The target was a HicB-like antitoxin of toxin-antitoxin system domain-containing protein from Acidobacteriota.

Target sequence: MKSVRKNRNGRVRKPEVPVTIGKYTFNVIITPNDPDGYLVTCPALPGLVTQGDTLEEAREMAADALACHLESMIEDGLPIPDDLTFITPVSVKVA

Starting nanobody, numbered sequentially along the chain: QVQLVESGGGLVQAGGSLRLACIASGRTSSIGAMAWFRQAPGKEREFVAAINWSGSYTYYGESVKGRFTISRDNAKNTVYLQMNRLKPEDTAVYFCAADRARPAGYFLLNGFPFWGQGTQVTVSS

A model of the two together, with the target as the first chain:
Amino acid sequence: MKSVRKNRNGRVRKPEVPVTIGKYTFNVIITPNDPDGYLVTCPALPGLVTQGDTLEEAREMAADALACHLESMIEDGLPIPDDLTFITPVSVKVA
Amino acid sequence: QVQLVESGGGLVQAGGSLRLACIASGRTSSIGAMAWFRQAPGKEREFVAAINWSGSYTYYGESVKGRFTISRDNAKNTVYLQMNRLKPEDTAVYFCAADRARPAGYFLLNGFPFWGQGTQVTVSS
């Protein structure tokens, strides 16, 4: 974390320029991994992959990976994409 | 700063098996993940499999899931790709790649900076 101060929810502490990480929300896809665990991918950030041993750990690992990667993108001056993913069940009949 | 050397490629009949190895040297302490990619003639390079440095998890491309296994030895400088039930469409040059360590141990499949020279795998029918 460069040029920031931290108290609550921040890992950071520091100067003056208002650098806000902000609250970002991204959809992740969590699927069973082989031989075990749960694999995490993120449609809005193609190529990002992580995993957890349980669904709950996978959510935690997803949050950690997203936070680390987004901080890196911001530090490098890269635009953060909006997550425009819409997830919905669709039921069909097949003969 | 990281050199990768693949080995184990060759000619094999469909249904057969091969085991590729990739040995990393140089500044290997900075490696956080290793992966295999492949490129068939006239096609784009395709992700095959990846493993994080601690060996705690793997990720596979859909076309090889269930047939290929990526693994890592105890020395942590070598990864293997066990290829079973090979098909003619698996024919390609196979490349080893490495990525630096990342916080939280995640992969970026489109961000591997270090690459080997490749080893040819040919699967005959």
């Amino acid at each position: 974390m460069k040029s920031v101060r931290k108290n609550r929810n921040g890992r950071v502490r520091k100067p003056e320029v208002p650098v806000t990480i902000g609250k970002y929300t991204f959809n992740v896809i969590i699927t069973p991994n082989d031989p075990d665990g749960y694999l995490v991918t993120c449609p809005a950030l193609p190529g990002l992959v992580t995993q957890g041993d349980t669904l709950e750990e996978a959510r935690e690992m997803a949050a950690d990976a997203l936070a680390c990667h987004l901080e890196s993108m911001i530090e490098d001056g890269l635009p953060i994409p909006d997550d425009l993913t819409f997830i919905t069940p669709v039921s069909v009949k097949v003969a | 700063q990281v050199q990768l050397v693949e080995s184990g490629g060759g000619l094999v009949q469909a249904g057969g098996s091969l085991r590729l190895a990739c040995i990393a040297s140089g500044r290997t302490s900075s490696i956080g993940a290793m992966a295999w990619f492949r490129q068939a003639p006239g096609k784009e390079r395709e992700f095959v499999a990846a493993i994080n440095w601690s060996g705690s998890y793997t990720y596979y491309g859909e076309s090889v899931k269930g047939r290929f296994t990526i693994s890592r030895d105890n020395a942590k400088n070598t990864v293997y790709l066990q290829m079973n039930r090979l098909k003619p469409e698996d024919t390609a040059v196979y490349f080893c790649a490495a990525d630096r360590a990342r916080p939280a141990g995640y992969f970026l499949l489109n961000g591997f900076p270090f690459w080997g020279q490749g080893t040819q795998v040919t699967v005959s029918s």

All structures and effects on binding were computed, and none has been tested by experiment.

## Mutant 1: positions 56 and 109

With p.Ser56Pro in CDR2 and p.Leu109Phe in CDR3, the nanobody was predicted to bind worse than the starting design. Pro56 lost the serine's light touch on target Gln51. Phe109, like leucine, lay against target Gly47 and Val49 and kept a backbone hydrogen bond to Gly47. Proline may have constrained CDR2, but neither mutation was tested alone.

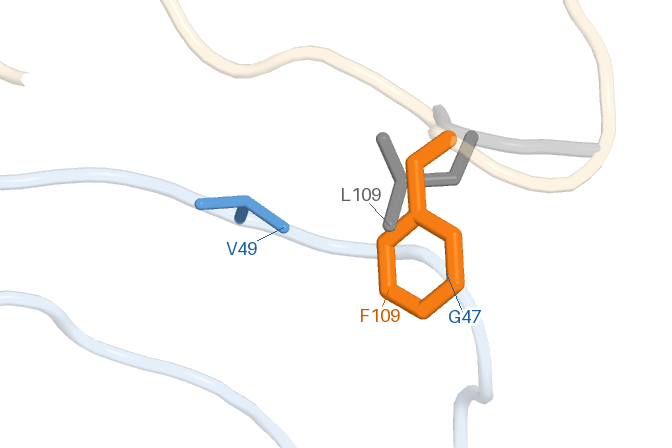
p.Leu109Phe beside target Gly47 and Val49, with the old side chain gray, the new one orange and target residues blue. Throughout, dashed lines are the polar contacts of just the one model drawn; the text goes by what most predictions agree on, which may be fewer bonds.

## Mutant 2: positions 107 and 109

Combining p.Phe107Ser and p.Leu109Phe in CDR3 weakened the modelled interaction, and no reliable pose emerged. Phe107 had paired its backbone with target strand residue Val49 while resting against it. A small, polar serine would probably cover that valine poorly, although Phe109 may also have contributed.

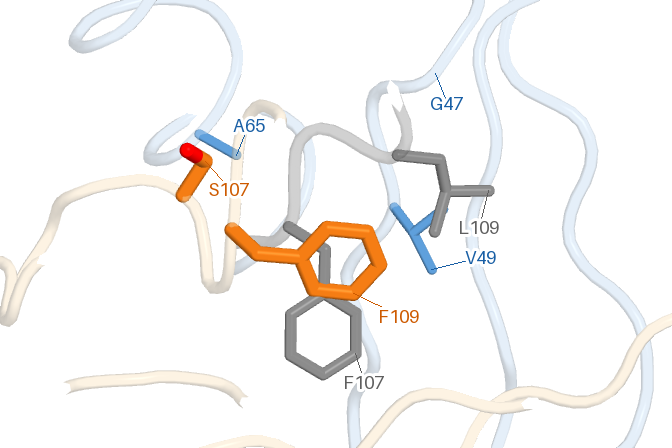
p.Phe107Ser and p.Leu109Phe, overlaid on the earlier pose, near target Gly47, Val49 and Ala65.

## Mutant 3: position 52

The CDR2 mutation p.Asn52Thr left predicted binding about the same. Asn52 had no lasting target contact, and threonine only grazed target Gln51. Binder Tyr57 exchanged its contact with target Thr50 for packing on Gly52 and hydrogen bonds to Asp53, without evident benefit. The starting sequence remained the working design.

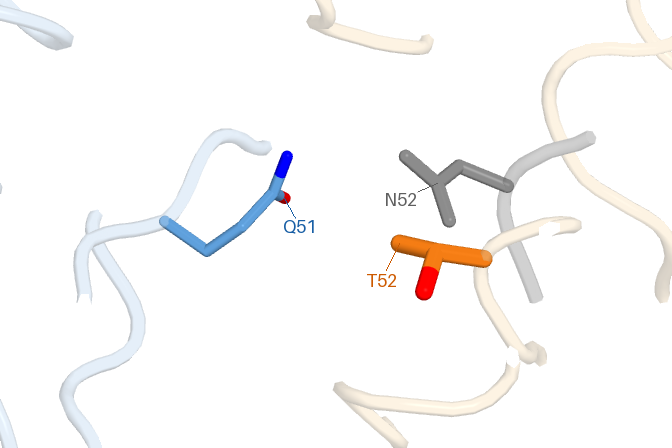
p.Asn52Thr beside target Gln51.

## Mutant 4: position 57

After p.Tyr57Gly in CDR2, the modelled interface was neither clearly better nor worse, and the mutation was not retained. Tyrosine had covered target Thr50 and Gln51 and hydrogen-bonded to the Val49 backbone, whereas glycine merely brushed Gln51. Despite its contacts, the ring seemed dispensable in this background.

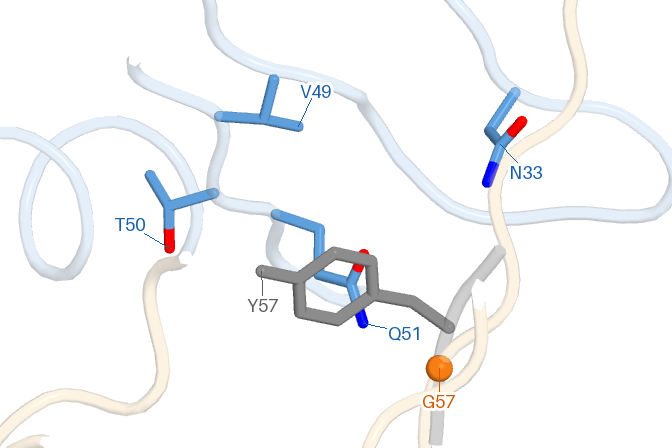
p.Tyr57Gly near target Asn33, Val49, Thr50 and Gln51.

## Mutant 5: positions 29 and 104

The mutant carrying p.Ser29Asp in CDR1 and p.Ala104Gly in CDR3 was predicted to bind better and became the working design. Residue 29 made no stable target contact in either form. Ala104 had pressed against target Asp64, while glycine lightly touched Thr50 and helix residues Met61, Asp64, Ala65 and Cys68.

Binder Gly105 gained a backbone hydrogen bond to target Thr50. In CDR2, Tyr57 traded target Thr50 for a hydrogen bond to Asp53, and Tyr59 lost Val49. Removing the methyl group plausibly let CDR3 settle between strand and helix, though a contribution from Asp29 could not be excluded.

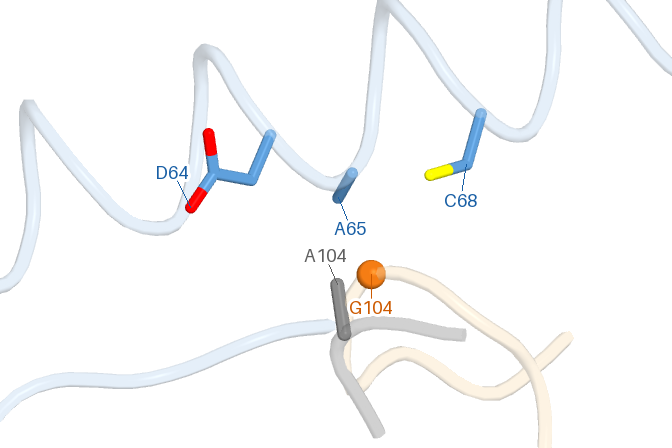
p.Ala104Gly beside target Asp64, Ala65 and Cys68.

## Mutant 6: position 59

The modelled interface improved with p.Tyr59Leu in CDR2, which was carried forward. In the working design, tyrosine had packed only against target Leu39; leucine reached both Leu39 and Val49. Its branched aliphatic side chain probably fitted this nonpolar strand surface better. Binder Tyr57 also returned to target Thr50, giving up its hydrogen bond to Asp53.

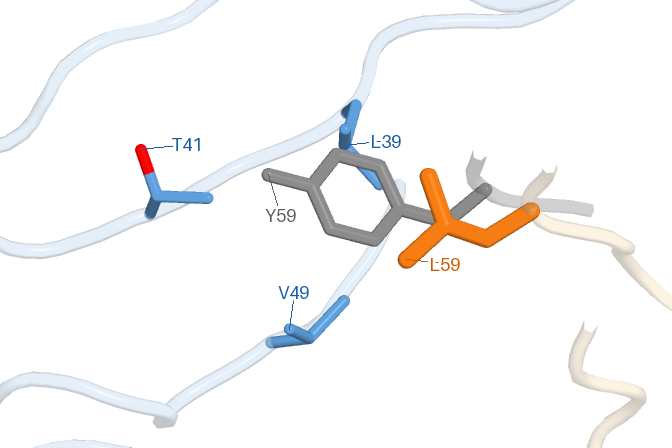
p.Tyr59Leu near target Leu39, Thr41 and Val49.

## Mutant 7: positions 57 and 104

Introducing p.Tyr57Lys together with the reversion p.Gly104Ala made the modelled interaction weaker. Lys57 kept contact with target Gln51, lost Thr50 and formed a salt bridge with Asp53. Ala104 again leaned on target Asp64, and the backbone hydrogen bond of binder Thr58 moved from target Asn33 to Gln51. This comparison could not apportion the loss between the mutations.

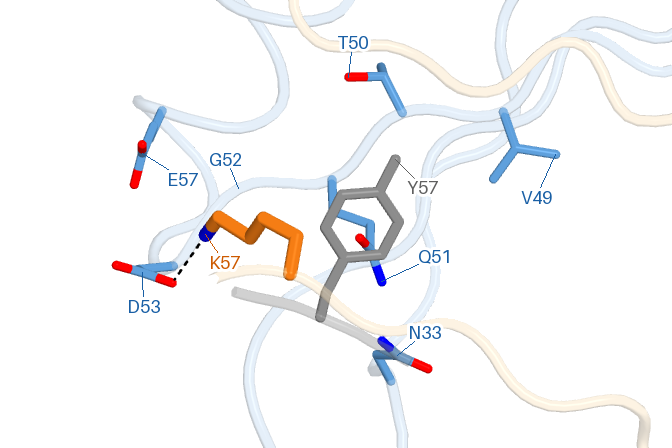
p.Tyr57Lys near target Asn33, Val49 to Asp53, and Glu57.

## Mutant 8: positions 106 and 108

The CDR3 pair p.Tyr106Val and p.Leu108Phe was predicted to bind far worse, and could not be placed with confidence. Tyr106 had bridged target Leu48 on the strand and Ala65 and His69 on the helix, also hydrogen-bonding to His69. Leu108 had shared Leu48 and His69 with it. Valine lacks tyrosine's reach and hydroxyl, and phenylalanine may have crowded the neighbouring space.

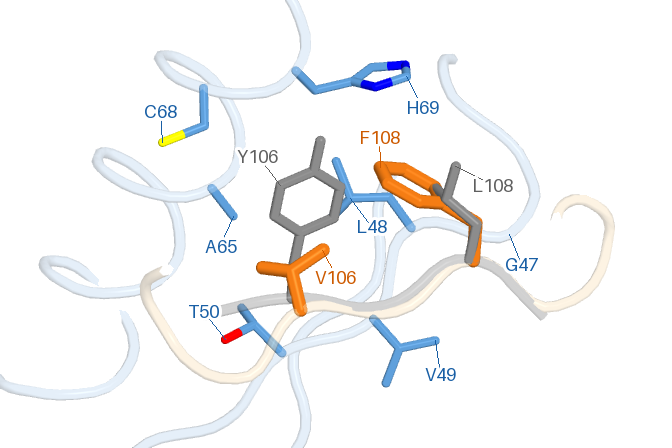
p.Tyr106Val and p.Leu108Phe near target Gly47 to Thr50, Ala65, Cys68 and His69.

## Mutant 9: positions 104 and 106

With p.Gly104Val and p.Tyr106His, the modelled interface deteriorated sharply, leaving the binding mode uncertain. Valine added branched bulk where glycine had skimmed the target helix. Histidine, shorter and more polar than tyrosine, may have been less able to span target Leu48, Ala65 and His69. Either could have accounted for the loss.

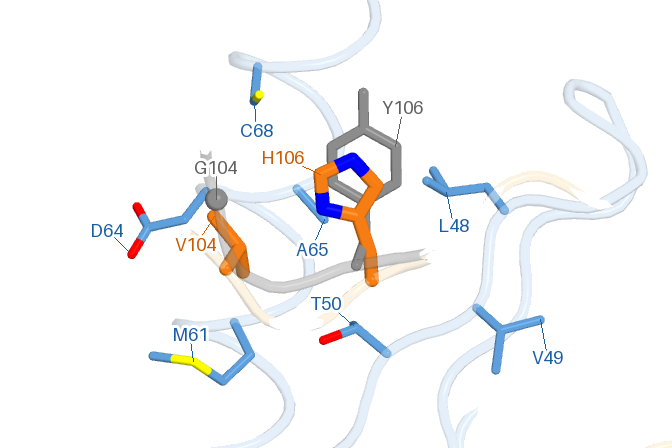
p.Gly104Val and p.Tyr106His near target Leu48 to Thr50, Met61, Asp64, Ala65 and Cys68.

## Mutant 10: positions 56 and 58

Two CDR2 mutations, p.Ser56Trp and p.Thr58Tyr, gave a nanobody predicted to bind worse. Trp56 lost the slight contact with target Gln51 and found no lasting replacement. Tyr58 preserved the backbone hydrogen bond to target Asn33 and added packing on Pro35, while binder Tyr57 left target Thr50. These modest shifts offered no clear explanation.

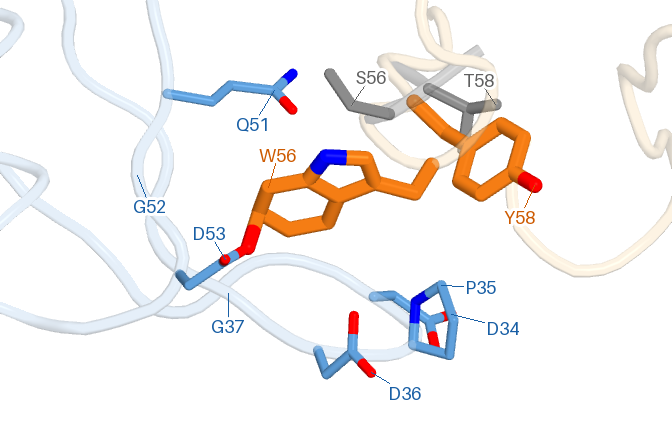
p.Ser56Trp and p.Thr58Tyr near target Asp34 to Gly37 and Gln51 to Asp53.

## Mutant 11: positions 108 and 110

The modelled interaction became much weaker with p.Leu108Asp and p.Asn110Thr in CDR3. Where leucine had packed against target Leu48 and His69, aspartate made only glancing contacts from Pro46 to Leu48 and with His69. Thr110 lost the asparagine's hydrogen bond to the target Pro46 backbone, just brushing Pro46 and Gly47. A charge on a largely nonpolar patch was a likely cost, though its effect was not isolated.

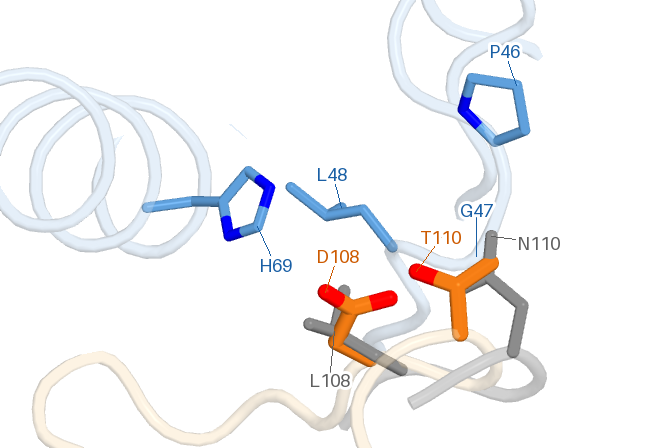
p.Leu108Asp and p.Asn110Thr near target Pro46, Gly47, Leu48 and His69.

## Mutant 12: position 57

On its own, p.Tyr57Lys was predicted to bind worse. Lysine again kept target Gln51, lost Thr50 and paired with Asp53, while binder Thr58 gained a backbone hydrogen bond to target Gln51. Lysine was therefore sufficient for a decline like that of mutant 7. Since glycine had been tolerated earlier, removal of the ring seemed an incomplete explanation; the salt bridge may not have repaid the cost of desolvating and ordering lysine.

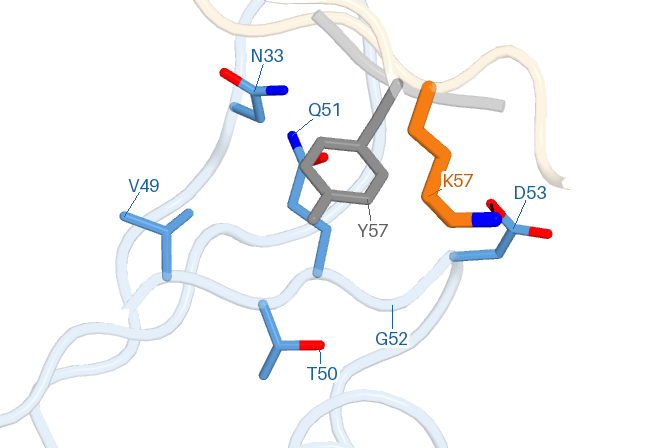
p.Tyr57Lys near target Asn33 and Val49 to Asp53.

## Mutant 13: positions 104 and 107

Pairing p.Gly104Trp with p.Phe107Ile caused a large deterioration of the modelled interface. Trp104 packed against target Lys6, Asn7, Asp64 and Cys68, but binder Gly105 lost its hydrogen bond to target Thr50. Ile107 retained the backbone pairing with target Val49 without the ring's packing. The indole may have displaced the loop, and the lost cover over Val49 may have added to the cost.

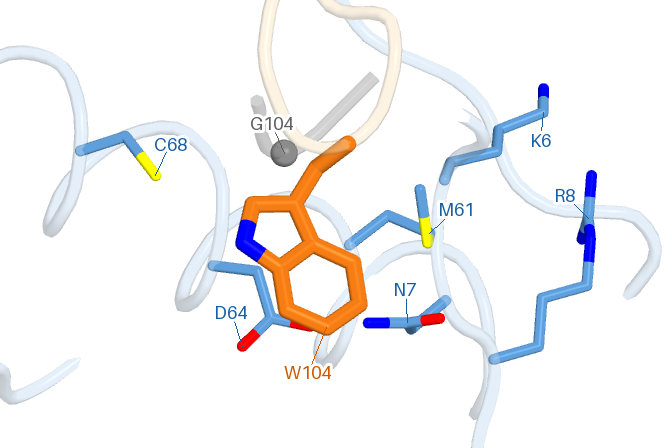
p.Gly104Trp, with the old binder overlaid on the new pose, near target Lys6 to Arg8, Met61, Asp64 and Cys68.

## Mutant 14: positions 99 and 107

The CDR3 mutations p.Asp99Gln and p.Phe107Tyr strengthened the modelled interaction, and both entered the working design. Residue 99 had no persistent target contact before or after, and Tyr107 reproduced phenylalanine's packing and backbone pairing with target Val49.

Binder Tyr57 moved from target Thr50 to Gly52 and hydrogen-bonded to Asp53, including its backbone, while binder Asn110 lost its bond to target Pro46. A similar Tyr57 shift had brought no gain in mutant 3, so the contacts left the improvement unexplained.

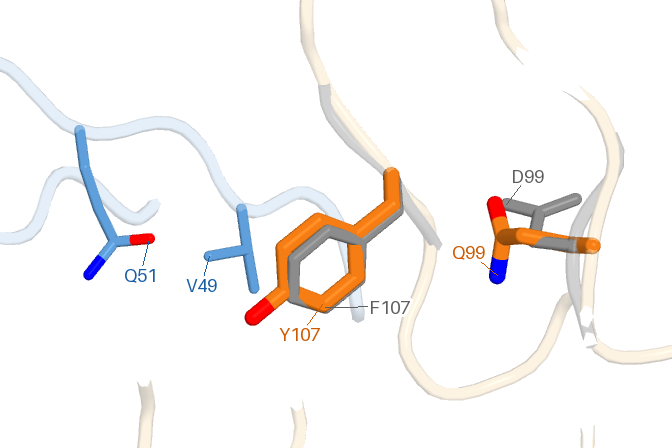
p.Asp99Gln and p.Phe107Tyr, with target Val49 and Gln51.

## Mutant 15: positions 57 and 59

Predicted binding was far worse with p.Tyr57Lys and the reversion p.Leu59Tyr, and no dependable pose was found. The mutations removed a tyrosine that had engaged target Gln51 to Asp53 and a leucine that had covered Leu39 and Val49. Each incoming residue had been the poorer choice in an earlier single comparison, so both probably contributed.

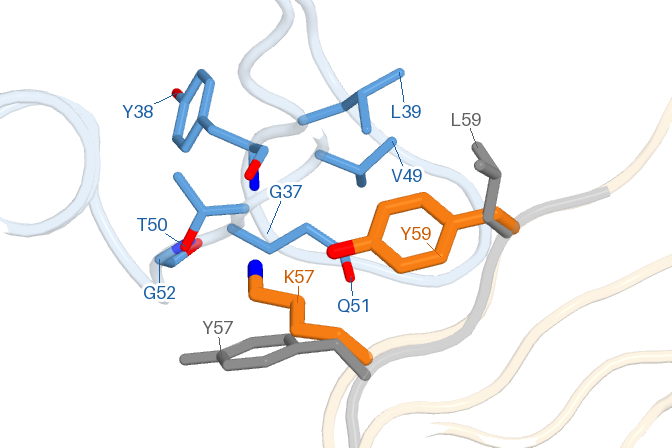
p.Tyr57Lys and p.Leu59Tyr, overlaid on the earlier pose, near target Gly37 to Leu39 and Val49 to Gly52.

## Mutant 16: positions 57 and 108

With p.Tyr57Trp and p.Leu108Tyr, the modelled interaction weakened greatly and the nanobody's position was unresolved. Tryptophan lacks the hydroxyl that tyrosine could offer target Asp53. At 108, a rigid ring may have fitted poorly against target Leu48 and His69, as suspected in mutant 8, but the two effects were not separated.

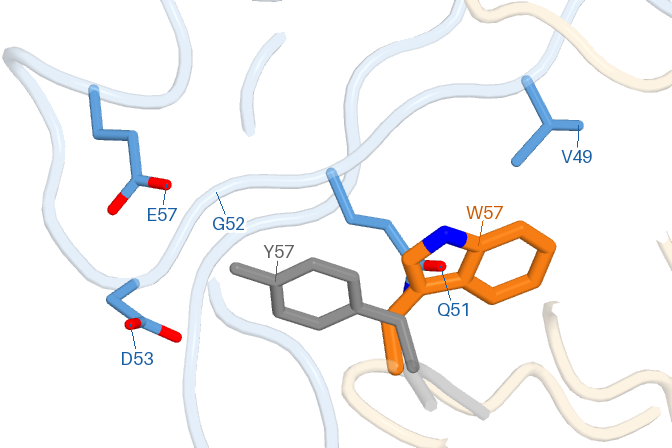
p.Tyr57Trp, overlaid on the earlier pose, near target Val49, Gln51 to Asp53, and Glu57.

## The final design and the target's preferences

Mutant 14 was the best design overall, carrying p.Ser29Asp, p.Tyr59Leu, p.Asp99Gln, p.Ala104Gly and p.Phe107Tyr. It had a confidently modelled interface and was predicted to bind far better than the starting nanobody.

Final sequence: QVQLVESGGGLVQAGGSLRLACIASGRTDSIGAMAWFRQAPGKEREFVAAINWSGSYTLYGESVKGRFTISRDNAKNTVYLQMNRLKPEDTAVYFCAAQRARPGGYYLLNGFPFWGQGTQVTVSS

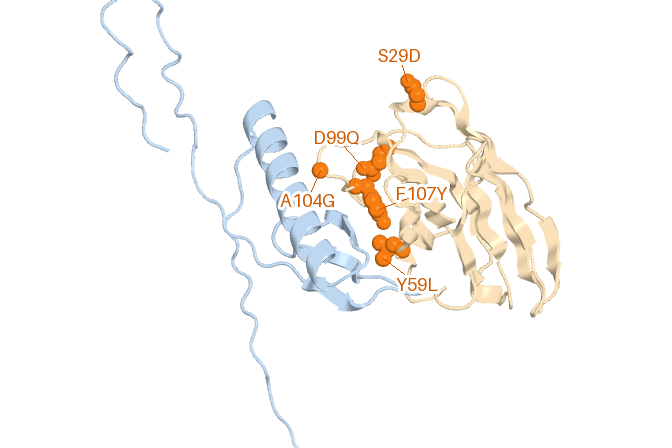
The final complex, with the target pale blue, the binder pale orange and side chains differing from the start as orange spheres.

The predictions favored a CDR3 that followed the target's strand, with backbone hydrogen bonds from binder Gly105, residue 107 and Leu109 to target Thr50, Val49 and Gly47. They favored an aromatic ring at binder 107 over target Val49, Tyr106 and Leu108 against target Leu48 and His69, and glycine at 104 beside the helix, where binder Pro103 rested on target Cys68. Bulk at 104, smaller side chains at 106 or 107, and charge or rings at 108 all accompanied predicted losses, always alongside a second mutation.

In CDR2, the clearest preference was for leucine at 59, covering target Leu39 and Val49. Binder Thr58 supplied backbone hydrogen bonds to target Asn33 and Gln51. Position 57 accommodated tyrosine or, in the starting background, glycine, but the predictions argued against lysine there, even with its salt bridge to target Asp53.